An exposed β-strand bearing small hydrophobic side chains, with acidic loop residues beside it, posed an awkward chemical problem: a binder had to accommodate backbone polar groups, a shallow greasy surface and negative charge within a short distance. The site belonged to a fibronectin type-III domain-containing protein from Saprolegniaceae, and the binder was a nanobody. All structures and outcomes described here were computed predictions, and none was tested experimentally.

Target sequence: MAVAPPRCVGRTEVSIDMEIDEFSNEVSYVFQYKQPHEKWDDAVAVVAPQPRAILDDLNPTCTYHIRVQATTKATGAVAYSEAVAVDTEVPGCTPSPTCTIL

Starting nanobody: DVQLVESGGGSVQAGGSLRLSCAASGKPLRSVATGWFRQAPGKEREGVAAGLFRYNLIYYADSVKGRFTVSLDNAENTVYLQMNSLKPEDTALYYCAASHSGYIFSLRPKNYDYWGQGTQVTVSS

Predicted starting complex, target first:
Amino acid sequence: MAVAPPRCVGRTEVSIDMEIDEFSNEVSYVFQYKQPHEKWDDAVAVVAPQPRAILDDLNPTCTYHIRVQATTKATGAVAYSEAVAVDTEVPGCTPSPTCTIL
Amino acid sequence: DVQLVESGGGSVQAGGSLRLSCAASGKPLRSVATGWFRQAPGKEREGVAAGLFRYNLIYYADSVKGRFTVSLDNAENTVYLQMNSLKPEDTALYYCAASHSGYIFSLRPKNYDYWGQGTQVTVSS
């Protein structure tokens, strides 16, 4: 099973709005997101019962790597999309050690 | 308001097994992020296993994959941690944790709102 990378459809200083193309009700979707140097084991998982989800409570001026885990409901088969890199918007804040400025 | 009570800790020789229990009141553990965390003396609390049982989604730390298994008894509102092939490095105070969220989970302690008091696991060589 091939899973298209998710698409960023909006962002703020502390959130990223993501969309799943070709969403199927026969598949369960989970967004996973992390900062570039973190492991996928440490990623935050967000269940997406609809094609669109907001990833919130993020650090400003930071790059996040985001992918989708897709599970076919009938078979339990799991596939992962390629990751995309998305930056939160830049506020007037000072960059922190946990943030990457692009 | 959620209350969590861990039990099942103890001392065991390396290679042994233990089963931890976490009984909950207040909210069904199936409907929120639920997990097991541990803290060794002088170290930061770290995630061992966590997930959303409603969606049958469970993540394990690399250090415990293949050795530890999480399960839920929904009728008793109790989550278990089956620990096999225990190593001295598994020695720690083990905590059960739950969040408010039914959609978000991770192995990061900061994502969890409710914590038990912990149960000690000691693995001797």

Numbering ran sequentially along each chain, without an antibody convention. In the starting model, the nanobody's CDR3 lay along the target strand V44–V47, with backbone hydrogen bonds from Y103 to target V47 and from F105 to target A45. CDR2 supplied Y55, L57 and Y59, while R108 of CDR3 and K65 of the framework formed salt bridges to target E38 and D41, respectively. Each step was compared with the parent sequence, meaning the best design up to that point.

What was modeled first was Y103I in CDR3, and it appeared to leave binding unaffected. Isoleucine kept both the backbone hydrogen bond and the side-chain packing with target V47, suggesting that an aliphatic group could stand in for the ring. With no gain, the parent sequence stayed.

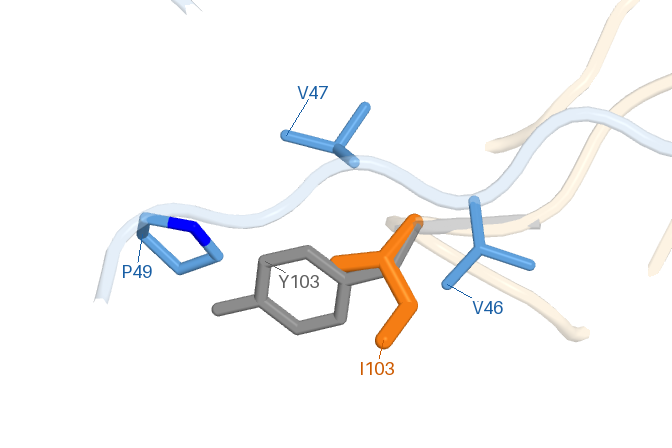
Y103I beside target V46, V47 and P49, with the old side chain gray, the new one orange and target residues blue, as in all the close-ups. In every panel, a dashed line is a polar contact in that particular model; the text counts only contacts that most of the models share.

Predicted affinity following Y103P with I104Q turned out lower. The parent residues had rested against target V47 and V46, but the variant could not be placed reliably. Proline lacks the amide hydrogen used in strand pairing, a plausible liability here, although its effect could not be separated from the glutamine's.

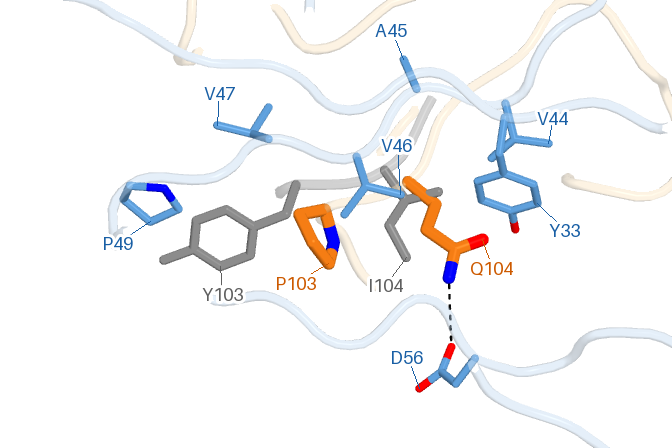
Y103P and I104Q with the target strand V44–V47 and nearby Y33 and P49.

It seemed from the model that Y59W with S106T left affinity lower. Y59 had hydrogen-bonded to target Q32 and Q69 and covered A45, while S106 of CDR3 had sat against target V44. Both substitutions added bulk, but with the binding geometry now uncertain, this step could not single out either.

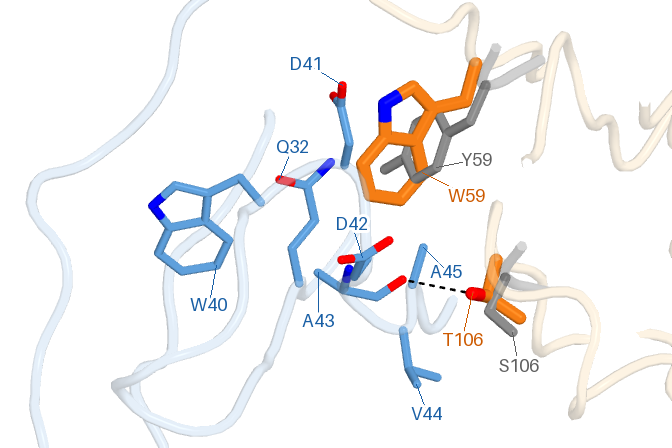
Y59W and S106T with target Q32 and the stretch from W40 to A45.

Introduced into this binder, Y103Q was a predicted setback for binding. The backbone hydrogen bond to target V47 survived, but the side-chain packing did not. Since isoleucine had kept both, the likely inference was that this position needed a hydrophobic surface as well as a paired backbone.

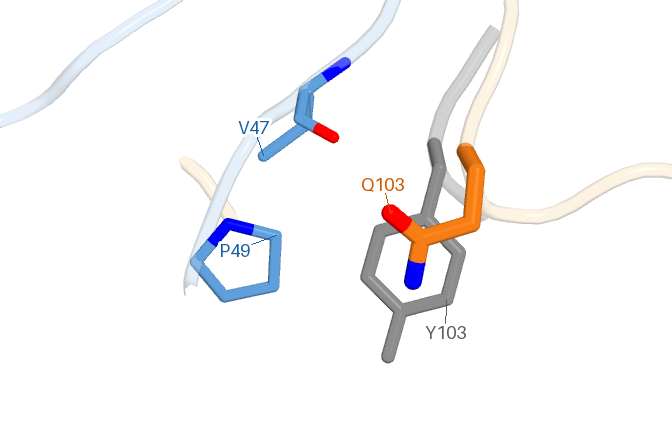
Y103Q near target V47 and P49.

The next substitution modeled was Y55S in CDR2, and it appeared to impair binding. The tyrosine had leaned against target V47, and with serine the complex had no dependable arrangement. Presumably so short a side chain could not replace the ring's cover over that valine.

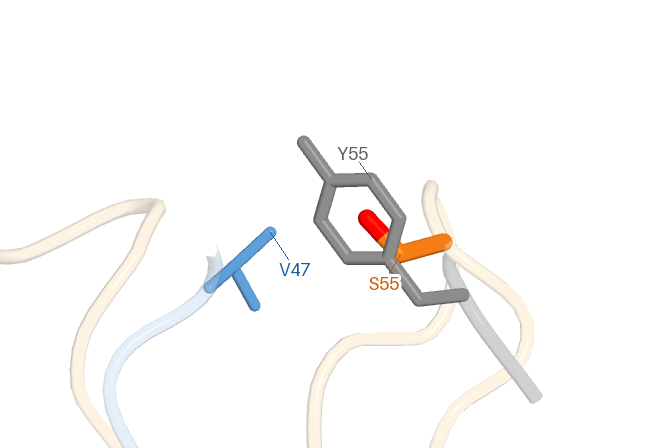
Y55S beside target V47.

Computed affinity following L57I with L107R turned out higher. In CDR3, L107 had only grazed target D41, whereas the arginine lay against it, hydrogen-bonded to its backbone and formed salt bridges with D41 and D42. In CDR2, I57 made lighter contact with target V30 than leucine had. A positive charge suited the acidic loop, but the gain belonged to the pair, and both entered the parent sequence.

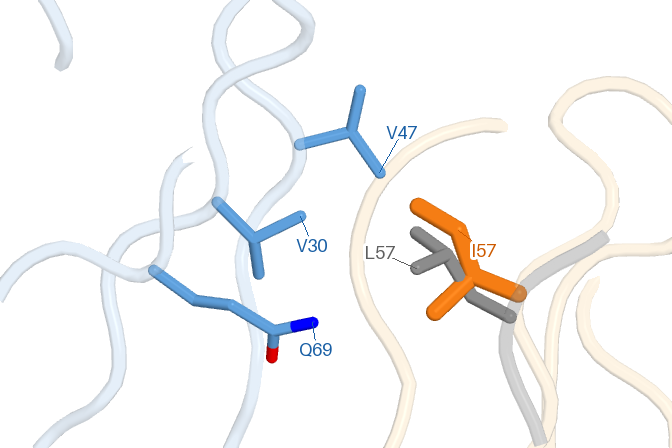
L57I with target V30, V47 and Q69.

It seemed that P28N with R108Q left predicted affinity where it was. Position 28, in CDR1, had no persistent target contact before or after. Q108 kept the hydrogen bond to the backbone of target D42 but gave up the E38 salt bridge and V44 packing, and the nanobody's K65 lost its salt bridge to D41. Those interactions looked dispensable in this setting, though neither substitution was retained.

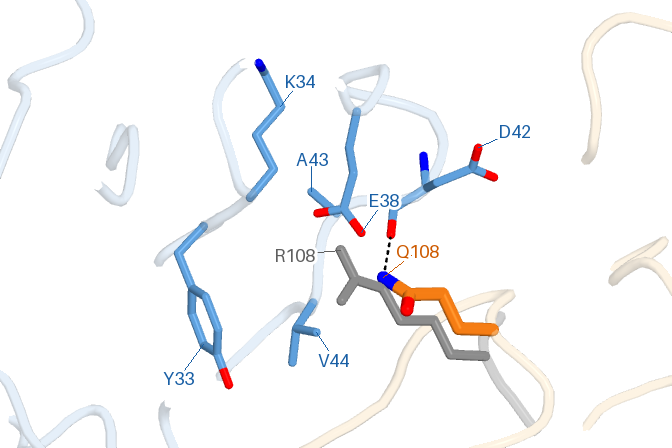
R108Q among target K34, E38, D42 and V44.

Introduced into CDR3, I104T was a predicted improvement for binding and joined the parent sequence. Threonine rested against target V46 just as isoleucine had, so the contacts did not explain the gain. It may have kept the β-branching that favors an extended strand while presenting less hydrophobic bulk.

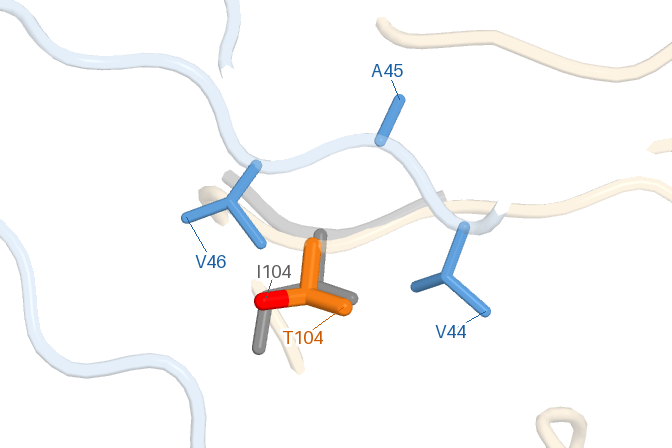
I104T alongside target V44, A45 and V46.

The model then took up R107N, which appeared to impair binding severely. Asparagine only brushed target D41, losing the salt bridges to D41 and D42 and the hydrogen bond to the D41 backbone, and the neighboring R108 came off target V44. A short polar amide seemed ill suited here, but the size of the penalty could not safely be assigned to charge alone.

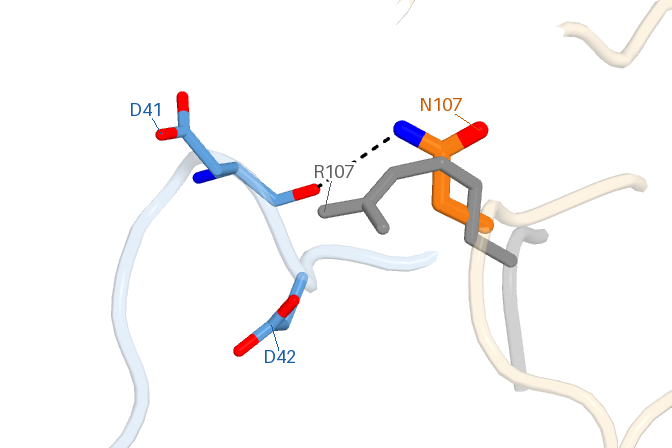
R107N facing target D41 and D42.

Predicted affinity following F105Y turned out much lower. The tyrosine kept its backbone hydrogen bond and packing with target A45, but the nanobody's Y59 lost its contacts with Q32, A45 and Q69. The added hydroxyl may have been hard to accommodate where CDR3 and CDR2 converged on A45, with the rearrangement at Y59 a symptom of that poor fit.

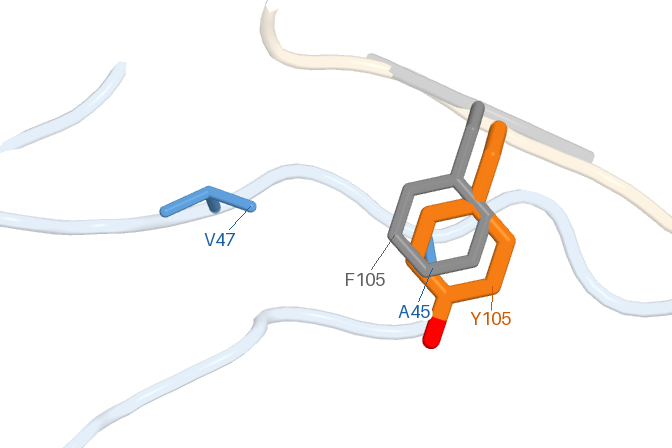
F105Y over target A45 and V47.

It seemed that Y59Q left modeled affinity about the same. Glutamine only skimmed target Q32, A45 and Q69, without the tyrosine's hydrogen bonds. Elsewhere, Y55 gained contact with target P49, I57 settled onto V30, and the D42 salt bridge passed from R107 to R108. These shifts may have compensated; either way, the Y59 hydrogen bonds did not look essential. The parent sequence kept tyrosine.

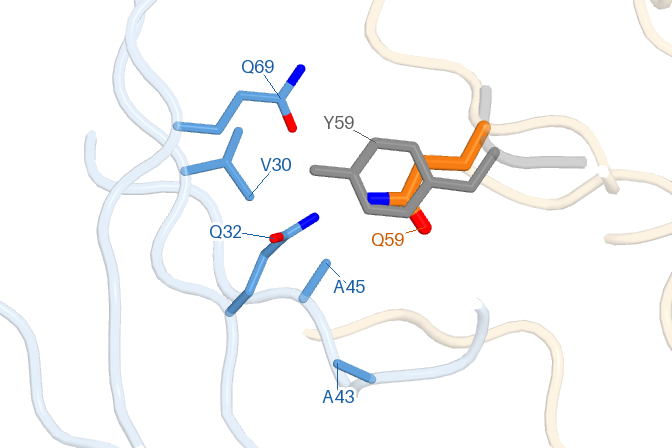
Y59Q with target V30, Q32, A45 and Q69.

Introduced together, Y103F and S106N were a setback for predicted binding. F103 preserved the backbone hydrogen bond to target V47 and lay against P49, as Y103 did in this parent sequence. N106 still met target V44, while R108 no longer did. The larger asparagine might have crowded that spot, but neither substitution was tested alone.

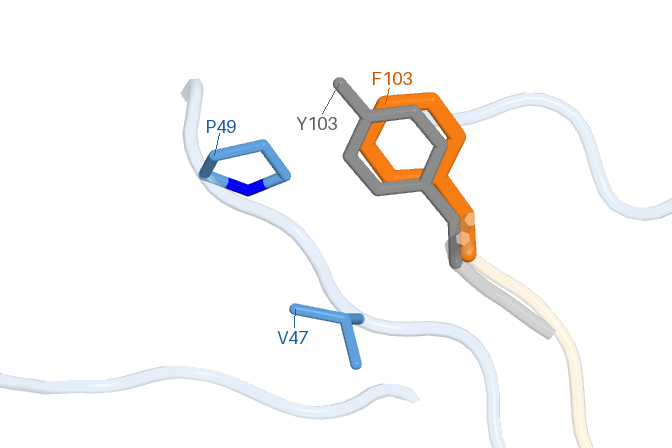
Y103F beside target V47 and P49.

What was modeled next was Y59W alone, and it appeared to impair binding greatly. Where tyrosine had engaged target Q32, A45 and Q69, tryptophan yielded no trustworthy placement of the nanobody. Because glutamine had been tolerated without the hydrogen bonds, the bulk or shape of the indole was the likelier problem.

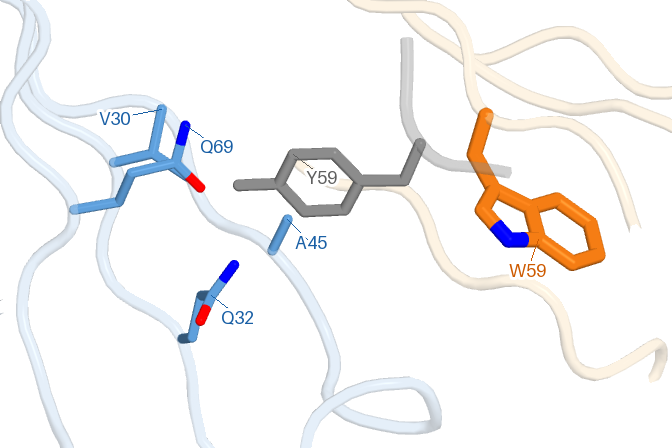
Y59W with target V30, Q32, A45 and Q69.

Computed affinity following F105M with S106A turned out far lower. The parent residues had held the target strand at A45 and V44, and the variant's position on the target was uncertain. Trading a rigid ring for a flexible chain and removing the serine hydroxyl were both possible causes, and they could not be told apart.

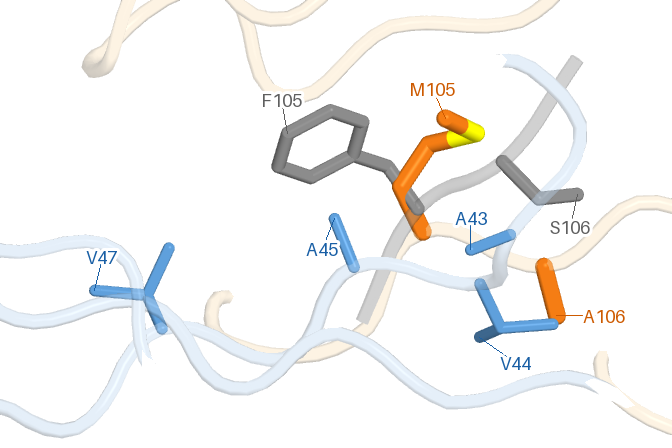
F105M and S106A along target A43, V44, A45 and V47.

It seemed that F105W with R107I left predicted affinity much lower. The pair enlarged the ring that had covered target A45 and removed the charge that had met D41 and D42, and no reliable complex emerged. Crowding at 105 would have been consistent with F105Y, though the isoleucine could also have contributed.

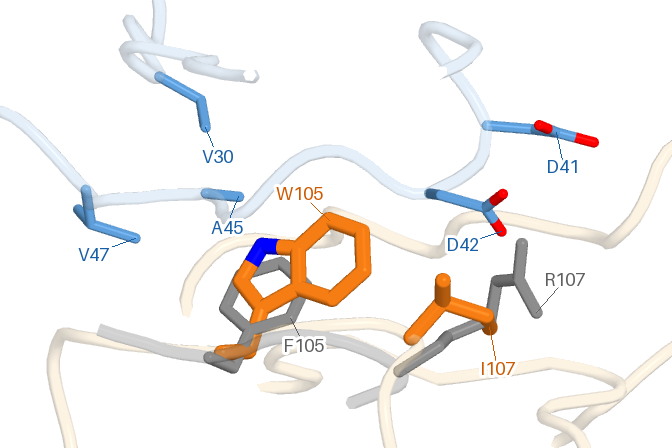
F105W and R107I with target D41, D42, A45 and V47.

Introduced on its own, F105I was a neutral change for predicted binding and was not kept. The backbone hydrogen bond to target A45 held, although side-chain packing there disappeared, as did the bond from the nanobody's Y59 to target Q32. The position apparently tolerated a smaller hydrophobe much better than a ring bearing a hydroxyl.

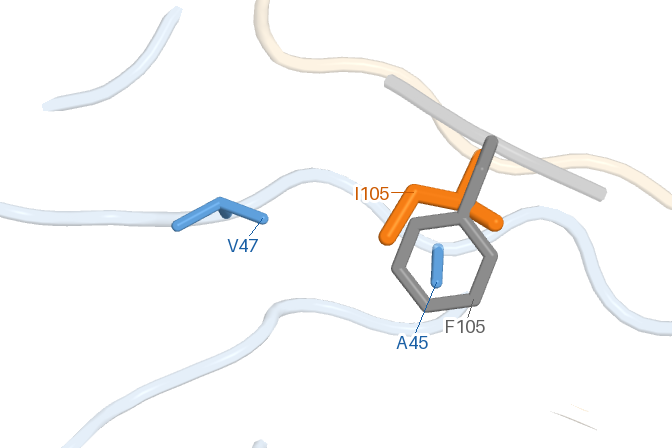
F105I over target A45 and V47.

The substitution modeled after that was T104Q, and it appeared to impair binding. Glutamine kept the contact with target V46 and also reached V44, which R108 ceased to touch. The wider reach brought no benefit, perhaps because a long, flexible side chain supported the strand less well than a β-branched one.

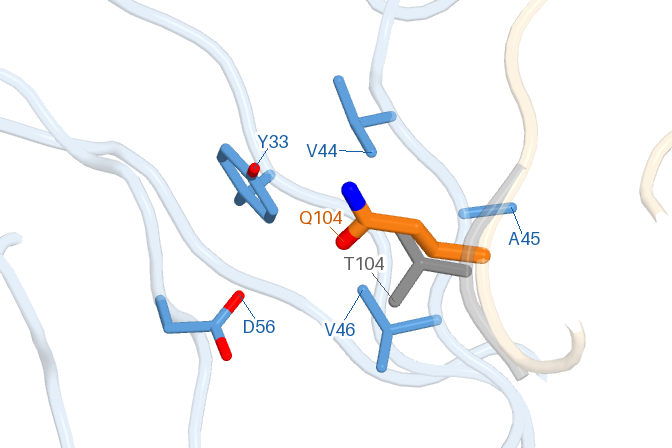
T104Q with target Y33, V44, A45 and V46.

Predicted affinity following L52I in CDR2 turned out higher, and the substitution entered the parent sequence. Leucine and isoleucine alike made only glancing contact with target V47. The differences lay among neighbors, as Y55 gained packing with target P49, I57 with V30, and F105 with V47. The effect was therefore probably indirect, with the new branching helping the loops seat against the hydrophobic surface.

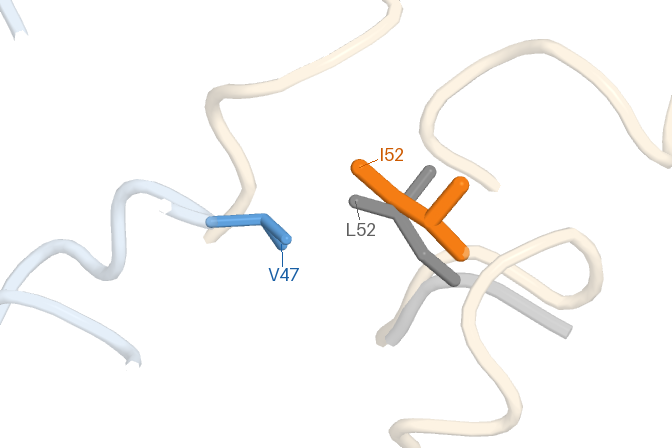
L52I near target V47.

It seemed that R107L, restoring the original residue, left predicted affinity where it was, so arginine stayed. Leucine lost the salt bridges and backbone hydrogen bond and merely grazed target D41, while R108 shifted its packing from V44 to D42. Charge at 107 was thus dispensable in this parent sequence, which cautioned against crediting arginine alone for the earlier gain. Asparagine had lost the same bonds at far greater cost, albeit before L52I. Leucine may have preserved something of arginine's aliphatic stem, but the contacts did not resolve the difference.

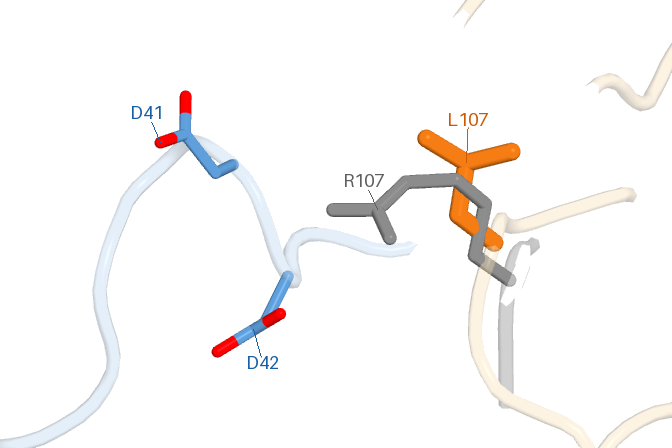
R107L facing target D41 and D42.

The best design overall carried L52I, L57I, I104T and L107R. It was predicted to bind far better than the starting nanobody, and its interface was modeled with confidence.

Final nanobody: DVQLVESGGGSVQAGGSLRLSCAASGKPLRSVATGWFRQAPGKEREGVAAGIFRYNIIYYADSVKGRFTVSLDNAENTVYLQMNSLKPEDTALYYCAASHSGYTFSRRPKNYDYWGQGTQVTVSS

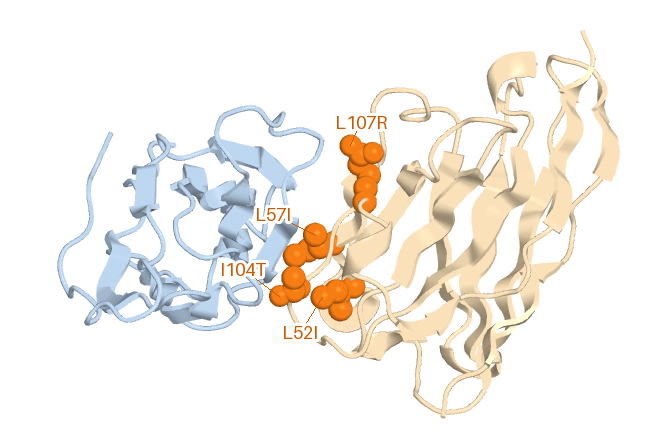
The whole final complex, with the target pale blue, the nanobody pale orange and the side chains that differ from the start as orange spheres.

The predictions favored a binder that paired its CDR3 backbone with target A45 and V47 and covered the surrounding hydrophobic surface. On the nanobody, that meant tyrosine or isoleucine at 103, a compact β-branched threonine at 104, phenylalanine or isoleucine at 105, and serine at 106, whose replacements were tried only in pairs. CDR2 did best with Y55 against target V47 and P49, I57 against V30 and V47, and I52 in support, while 59 accepted tyrosine or glutamine. Arginines at 107 and 108 complemented target E38, D41 and D42, although each could be replaced without a clear predicted loss in one setting.

The substitutions to avoid, by the same predictions, were tryptophan at 59, tyrosine at 105 and asparagine at 107, followed by serine at 55 and glutamine at 103 or 104. Proline at 103 and methionine or tryptophan at 105 were suspect, but appeared only alongside other changes. Overall, the models favored side chains that fitted closely around the paired strand more consistently than they favored any particular salt bridge or side-chain hydrogen bond.